# Reshaping a nanobody against a DUF982 protein

A lone tyrosine supplies the only aromatic ring at this helical site, amid aliphatic and charged side chains. The target is a DUF982 domain-containing protein from the Rhizobium/Agrobacterium group, and the binder is a nanobody. Every structure and binding outcome here is computed, not measured.

Target sequence: MGRKLTRVYTVLVEGMSSGLAGHDLYRFVTQSCDVFSHKRLCRAAILAMSDPRTTDREALEGVYMIATDQRLRSAH

Starting nanobody: QVQLQESGGGLVQAGGSLRLSCAASGSTFSADYAGWYRQAPGKQREFVAISSGGFPMLAGSVKGRFTISRDNAKNTVYLQMNSLEPEDTAVYYCNVWVGDGEYWGQGTQVTVSA

Here is the predicted structure of the unmutated complex.
Amino acid sequence: MGRKLTRVYTVLVEGMSSGLAGHDLYRFVTQSCDVFSHKRLCRAAILAMSDPRTTDREALEGVYMIATDQRLRSAH
Amino acid sequence: QVQLQESGGGLVQAGGSLRLSCAASGSTFSADYAGWYRQAPGKQREFVAISSGGFPMLAGSVKGRFTISRDNAKNTVYLQMNSLEPEDTAVYYCNVWVGDGEYWGQGTQVTVSA
């Protein structure tokens, strides 16, 4: 995992540990991470979802859907 | 270089079922993630389902009706679509990540008639 992806992943997990989900979690990551991109956030959410220790996959679902929508718009 | 080919689309009556397949070529199918997206006429492409590390996630509108699965030996990901509704009419796209590369299929048409 590259340094930028690791930073996004760490911020994502921090927000989840604080009880954030959906749009609030999305905002937290976008405001807390200087290397943020929608593609990296999608990637980080995918990695977190596959982690067997993850306990709140619904929080990840919300963030992934927002980031994916933005990523698909940016592909243009 | 990975190439994806979707198949299994077609015309089906409401309440029917279809199974979509997405076969990968050009490399061993060891994607970190595989998923399905769809685009209806006049709408943006939207998320349908993903499988990451064996954990499925489905869009709320298809939960309970669609199932995603993978067969890594055949380099194929599947979308089983049950209880189809006219609102499911769209072009369905397969999407995978292999290493740092993101790949999309060309799409397969699904049309659900009332």

Numbering runs sequentially along each chain, without an antibody scheme. Substitutions are always in the binder. Each mutant is built on and compared with the reference, the best design so far.

## Mutant 1

Binder Tyr33 in CDR1 packs against target Ile46, while Pro56 in CDR2 has no steady contact. What do Y33I and P56K do?

Prediction: Binding is improved, and both substitutions enter the reference. Ile33 still meets target Ile46, and Lys56 finds no steady partner. Binder Glu102 gains a salt bridge to target Lys39, though binder Ser52 loses a hydrogen bond. A smaller aliphatic group may fit Ile46 better, but either substitution could be responsible.

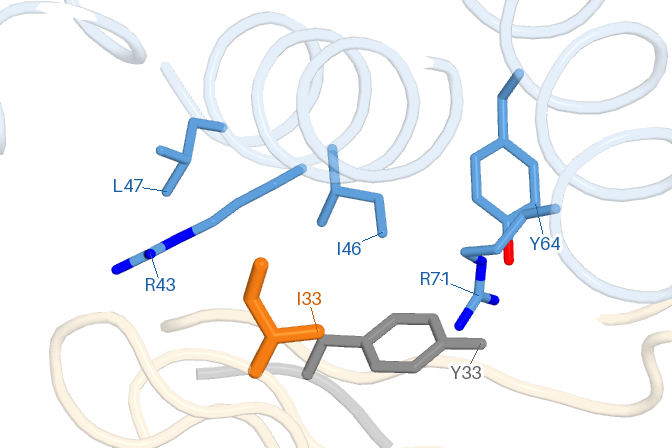
Y33I near target Arg43, Ile46 and Tyr64, with the old side chain gray, the new one orange and target residues blue. Only one of the repeated predictions is pictured each time, with dashes for its possible hydrogen bonds; some don't hold up in repeat predictions, and the text doesn't count them.

## Mutant 2

In CDR3, the Gly99 backbone hydrogen-bonds to target Arg43, and Asp100 forms a salt bridge with it. How do G99D and D100Y fare?

Prediction: Binding is essentially unchanged. Asp99 keeps the backbone bond, which needs no particular side chain, while Tyr100 has no steady contact. The lost salt bridge seems dispensable, unless the new aspartate compensates.

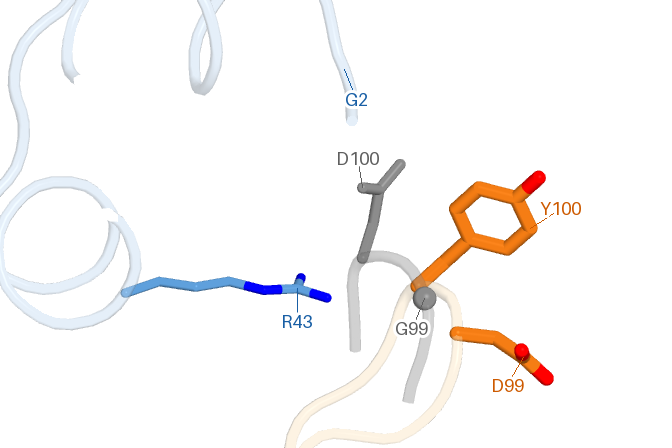
G99D and D100Y with target Gly2 and Arg43.

## Mutant 3

Phe55 in CDR2 rests on target Met49 and Ser50, and binder Asp100 pairs with target Arg43. What follows from F55L and D100R?

Prediction: The calculation has no real preference. Leu55 keeps only Met49, and Arg100 grazes target Gly2 and Arg43. New hydrogen bonds, from binder Ser52 to target Ser50 and from the Lys56 backbone to target Arg57, may offset the losses.

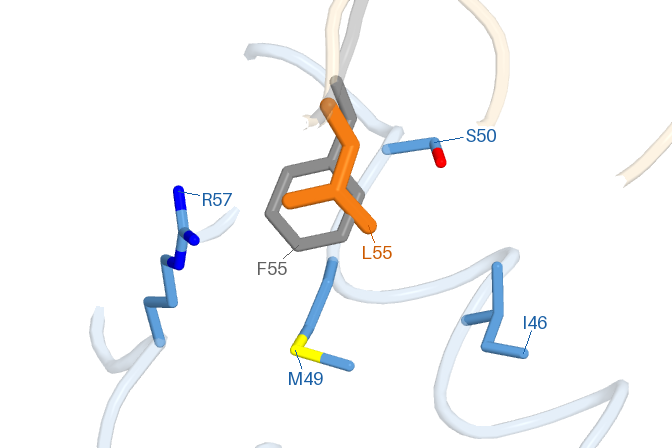
F55L with target Ile46, Met49, Ser50 and Arg57.

## Mutant 4

Ile50 in CDR2 packs against target Ile46, and Asn95 in CDR3 brushes target Arg71. What is the effect of I50M and N95T?

Prediction: Binding is reduced. Met50 keeps the Ile46 contact, Thr95 has no steady partner, and binder Glu102 lets go of target Lys39. Branched threonine may disturb CDR3, although the pair cannot be separated here.

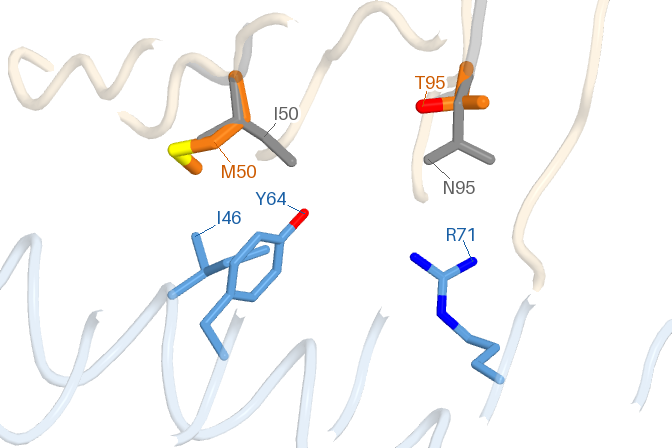
I50M and N95T with target Ile46, Tyr64 and Arg71.

## Mutant 5

Binder Ile33 touches target Ile46, and Phe55 covers target Met49 and Ser50. How does the interface take I33K and F55T?

Prediction: The calculation strongly disfavors this mutant. Lys33 still reaches Ile46, and Thr55 packs against Met49 and hydrogen-bonds to Ser50. Binder Tyr37 loses its bond to target Arg71, and Glu102 loses target Lys39. Placing charge and polarity against a hydrophobic patch is probably costly.

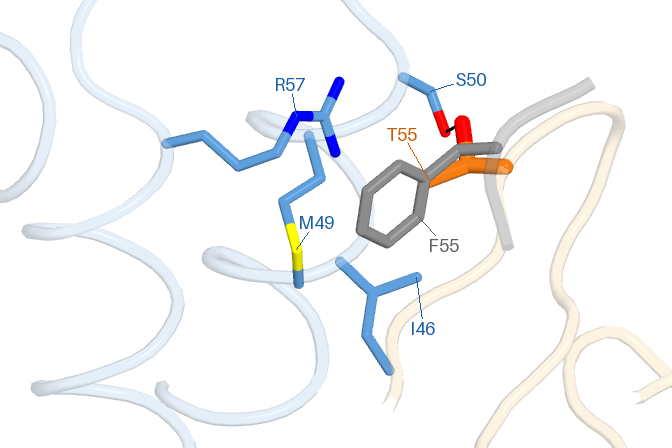
F55T with target Ile46, Met49, Ser50 and Arg57.

## Mutant 6

Binder Ile50 lies against target Ile46, with Asn95 just reaching target Arg71. What happens with I50Y and N95E?

Prediction: Binding is sharply reduced. Tyr50 adds packing against target Tyr64 and Glu95 forms a salt bridge with Arg71, while binder Glu102 loses target Lys39. The added contacts do not explain the drop. Crowding by the rigid ring is one possibility.

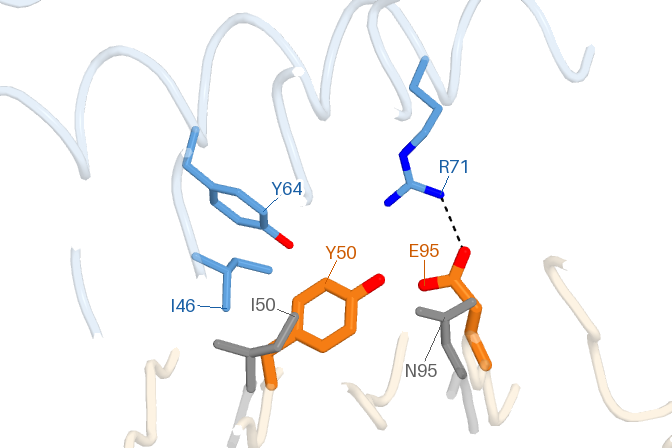
I50Y and N95E with target Ile46, Tyr64 and Arg71.

## Mutant 7

Binder Phe55 contacts target Met49 and Ser50, while Glu102 in CDR3 bridges target Lys39 and Arg71. What do F55Y and E102D change?

Prediction: Binding stays about level. Tyr55 adds packing against target Arg57 and a hydrogen bond to target Glu61. Asp102 retains both salt bridges, so a shorter acid appears sufficient. Binder Asp32 loses its salt bridge to target Arg43, perhaps cancelling any gain.

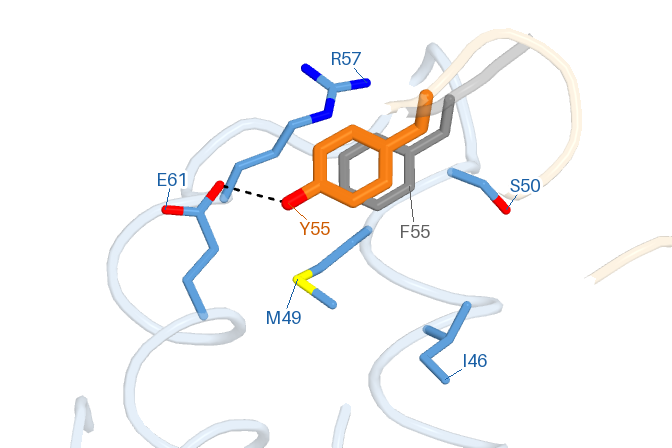
F55Y with target Met49, Ser50, Arg57 and Glu61.

## Mutant 8

Binder Asn95 skims target Arg71, and Asp100 pairs with target Arg43. What comes of lengthening both through N95Q and D100E?

Prediction: Binding is virtually unchanged. Gln95 remains marginal, while Glu100 keeps the salt bridge and adds a backbone hydrogen bond to target Lys39. Binder Asp32 loses Arg43, so the polar contacts seem merely to be redistributed.

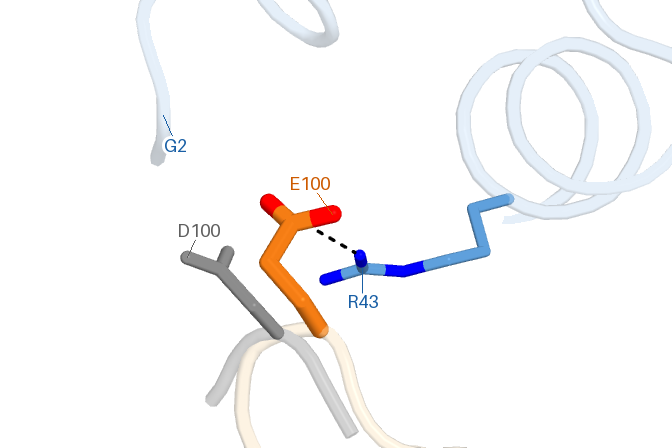
D100E with target Gly2 and Arg43.

## Mutant 9

In CDR2, Phe55 meets target Met49 and Ser50, and Met57 lies across target Met49, Glu61 and Tyr64. What do F55V and M57P do?

Prediction: The mutant is heavily disfavored. No reliable binding arrangement emerges, so new contacts cannot be assigned. Proline restricts the backbone and lacks methionine's reach, making it a plausible but unproven cause.

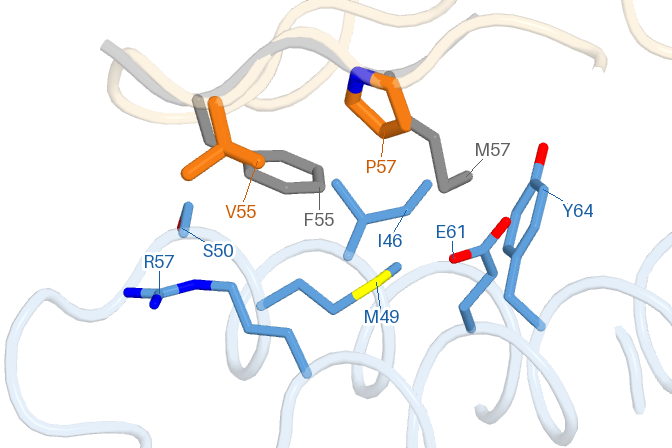
F55V and M57P laid onto the reference pose, near target Met49, Ser50, Glu61 and Tyr64.

## Mutant 10

Binder Ile33 packs against target Ile46, and Phe55 against target Met49 and Ser50. How do I33V and F55I compare?

Prediction: The pair is expected to diminish binding. Both new residues keep those partners, so the contacts offer no clear explanation. Valine may fill the space beside Ile46 less well, or isoleucine may be an awkward shape at 55.

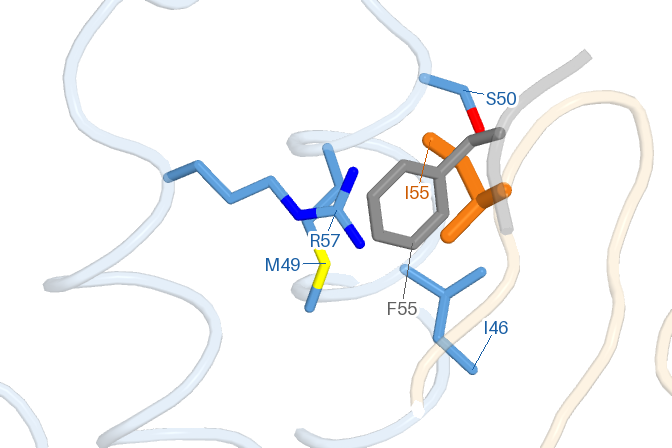
F55I with target Ile46, Met49, Ser50 and Arg57.

## Mutant 11

Binder Ile50 touches target Ile46, and Phe55 sits on target Met49 and Ser50. What results from combining I50M and F55V?

Prediction: The combination boosts computed binding and becomes the reference. Met50 spans target Ile46 and Tyr64, while Val55 adds Ile46 to its partners. Binder Ser52 also packs against Ile46 and Phe47 reaches target Thr68, though Tyr37 and Gln44 each lose a hydrogen bond.

Compact valine and flexible methionine may let CDR2 settle closer. Each appeared earlier in a disfavored mutant, so their value probably depends on the accompanying substitution.

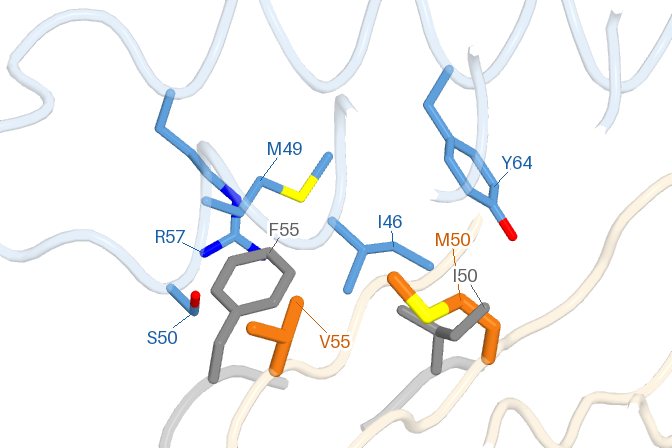
I50M and F55V with target Ile46, Met49, Ser50 and Tyr64.

## Mutant 12

Binder Met57 now contacts target Glu61, Tyr64 and Met65, and Glu102 bridges target Lys39 and Arg71. What follows from M57V and E102V?

Prediction: Binding is reduced, and the nanobody shifts. Val57 moves to target Met49 and Ser50, and Val102 to target Thr68, Arg71 and Leu72. Binder Tyr37 loses Arg71 and Leu72. Removing the acid may release an anchor that orients the binder.

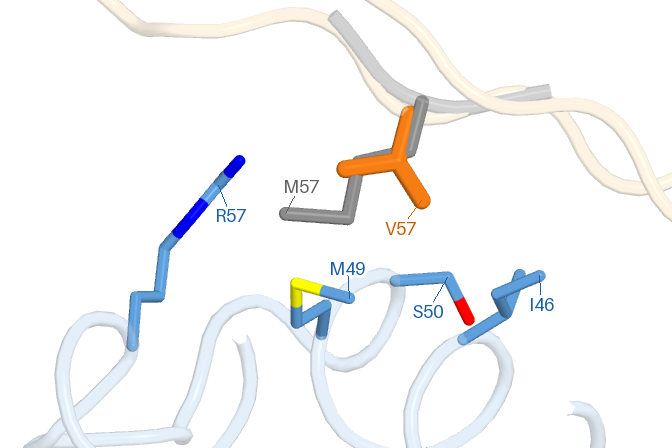
M57V with target Ile46, Met49, Ser50 and Arg57, the reference binder laid onto the new pose.

## Mutant 13

Binder Ile33 and Met50 both pack against target Ile46, and Met50 also reaches target Tyr64. What is the effect of I33V and M50A?

Prediction: Binding falls steeply. Val33 keeps its contact, but Ala50 scarcely reaches either partner, and binder Val55 loses Ile46. Shrinking both side chains probably leaves the hydrophobic center underfilled.

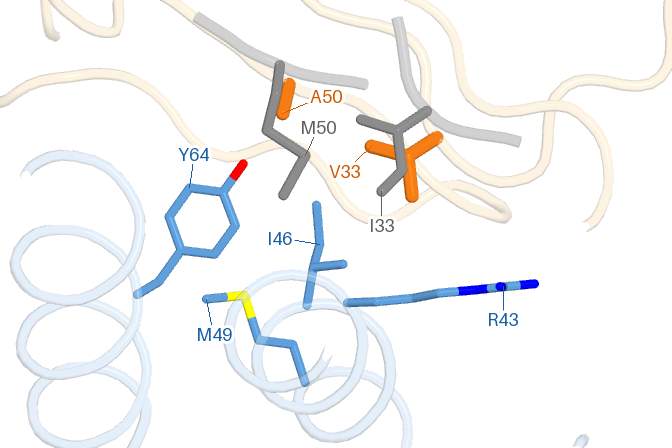
I33V and M50A with target Arg43, Ile46, Met49 and Tyr64.

## Mutant 14

Binder Met57 covers target Glu61, Tyr64 and Met65, while Trp97 in CDR3 packs against target Lys39, Arg43 and Arg71. How do M57V and W97E fare?

Prediction: Binding is about the same. Val57 keeps those partners and adds target Met49. Glu97 forms salt bridges with both arginines, apparently making up for the ring. Since valine is tolerated here, E102V is the likelier source of the loss in mutant 12.

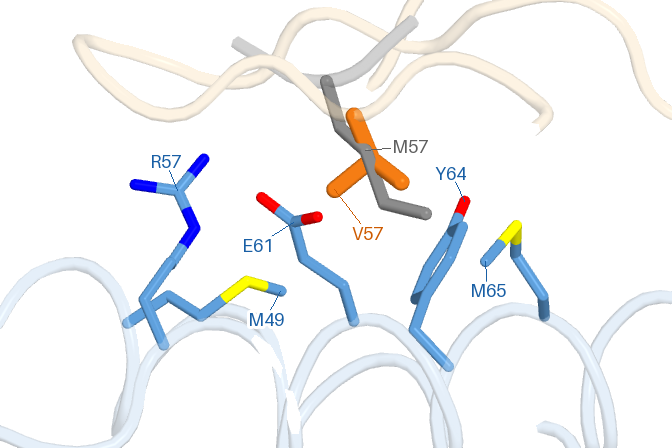
M57V with target Met49, Glu61, Tyr64 and Met65.

## Mutant 15

Ser52 in CDR2 packs against target Ile46, and binder Asp100 now only brushes target Lys39. What do S52A and D100I do?

Prediction: Binding is effectively unchanged, as are the contacts. Position 52 seems not to need its hydroxyl, and position 100 is probably too peripheral for its chemistry to matter much.

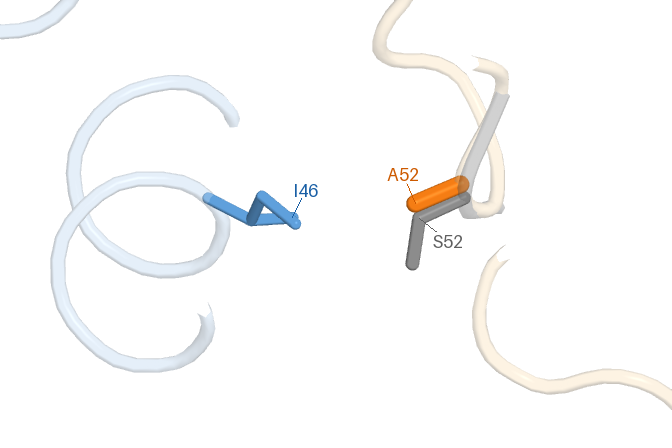
S52A with target Ile46.

## Mutant 16

Binder Ile33 meets target Ile46, and Met50 spans target Ile46 and Tyr64. What happens with I33A and M50R?

Prediction: The calculation strongly disfavors the pair, and the pose changes. Ala33 still touches Ile46. Arg50 packs against target Ile46 and Met49 and forms a salt bridge with target Glu61. Binder Tyr37 and Phe47 lose their holds on target Leu72 and Tyr64, respectively. Satisfying the new charge may pull the framework out of place.

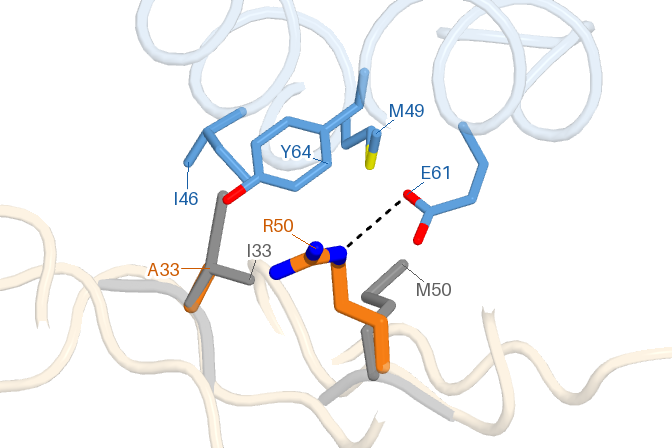
I33A and M50R with target Ile46, Met49, Glu61 and Tyr64, the reference binder laid onto the new pose.

## Mutant 17

Binder Ser52 and Val55 both touch target Ile46, and Val55 also meets target Met49 and Ser50. What comes of S52E and V55I?

Prediction: The pair greatly diminishes computed binding. Glu52 lies against Ile46 with no salt bridge, Ile55 retains only Met49, and binder Glu102 loses its salt bridge to target Lys39. Extra bulk and an unpaired charge may push CDR2 away.

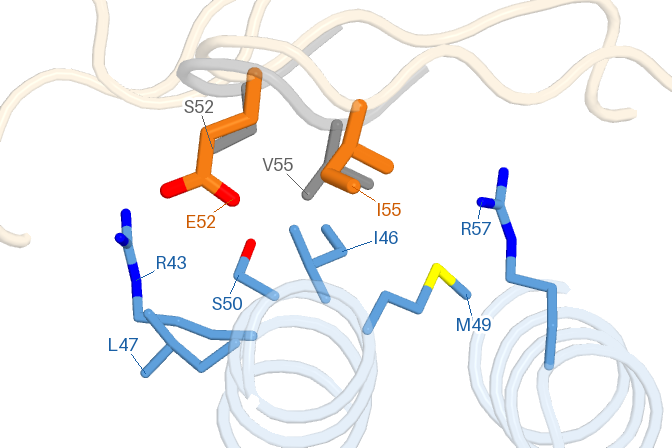
S52E and V55I with target Arg43, Ile46, Met49 and Ser50.

## The final design and what this target wants

Mutant 11 is the best overall. It carries Y33I, I50M, F55V and P56K, has a confidently modelled interface, and is predicted to bind far better than the starting nanobody.

Final sequence: QVQLQESGGGLVQAGGSLRLSCAASGSTFSADIAGWYRQAPGKQREFVAMSSGGVKMLAGSVKGRFTISRDNAKNTVYLQMNSLEPEDTAVYYCNVWVGDGEYWGQGTQVTVSA

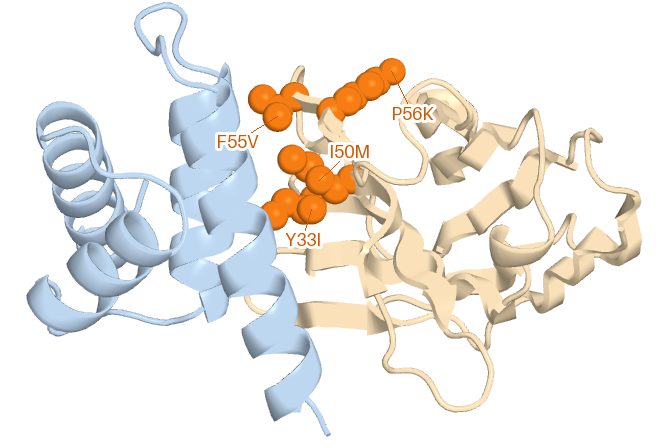
The final complex, target pale blue and binder pale orange, with side chains that differ from the start as orange spheres.

The predictions favor close hydrophobic packing around target Ile46, Met49 and Tyr64. In the binder, that means isoleucine at 33, methionine at 50 together with valine at 55, a small residue at 52, and methionine or valine at 57. Framework Tyr37, Phe47 and Trp104 extend the interface along the target helix from Tyr64 to Leu72.

The target's basic residues Lys39, Arg43 and Arg71 appear to suit an acid at binder position 102 and either tryptophan or glutamate at 97. Binder Asp32 and Lys63 add salt bridges to target Arg43 and Glu61, while position 100 tolerates varied chemistry.

The calculations argue against charge at 33, 50 or 52, shrinking 33 and 50, tyrosine at 50, isoleucine at 55, proline at 57 and removing the acid at 102. Each of these warnings is an inference from paired substitutions.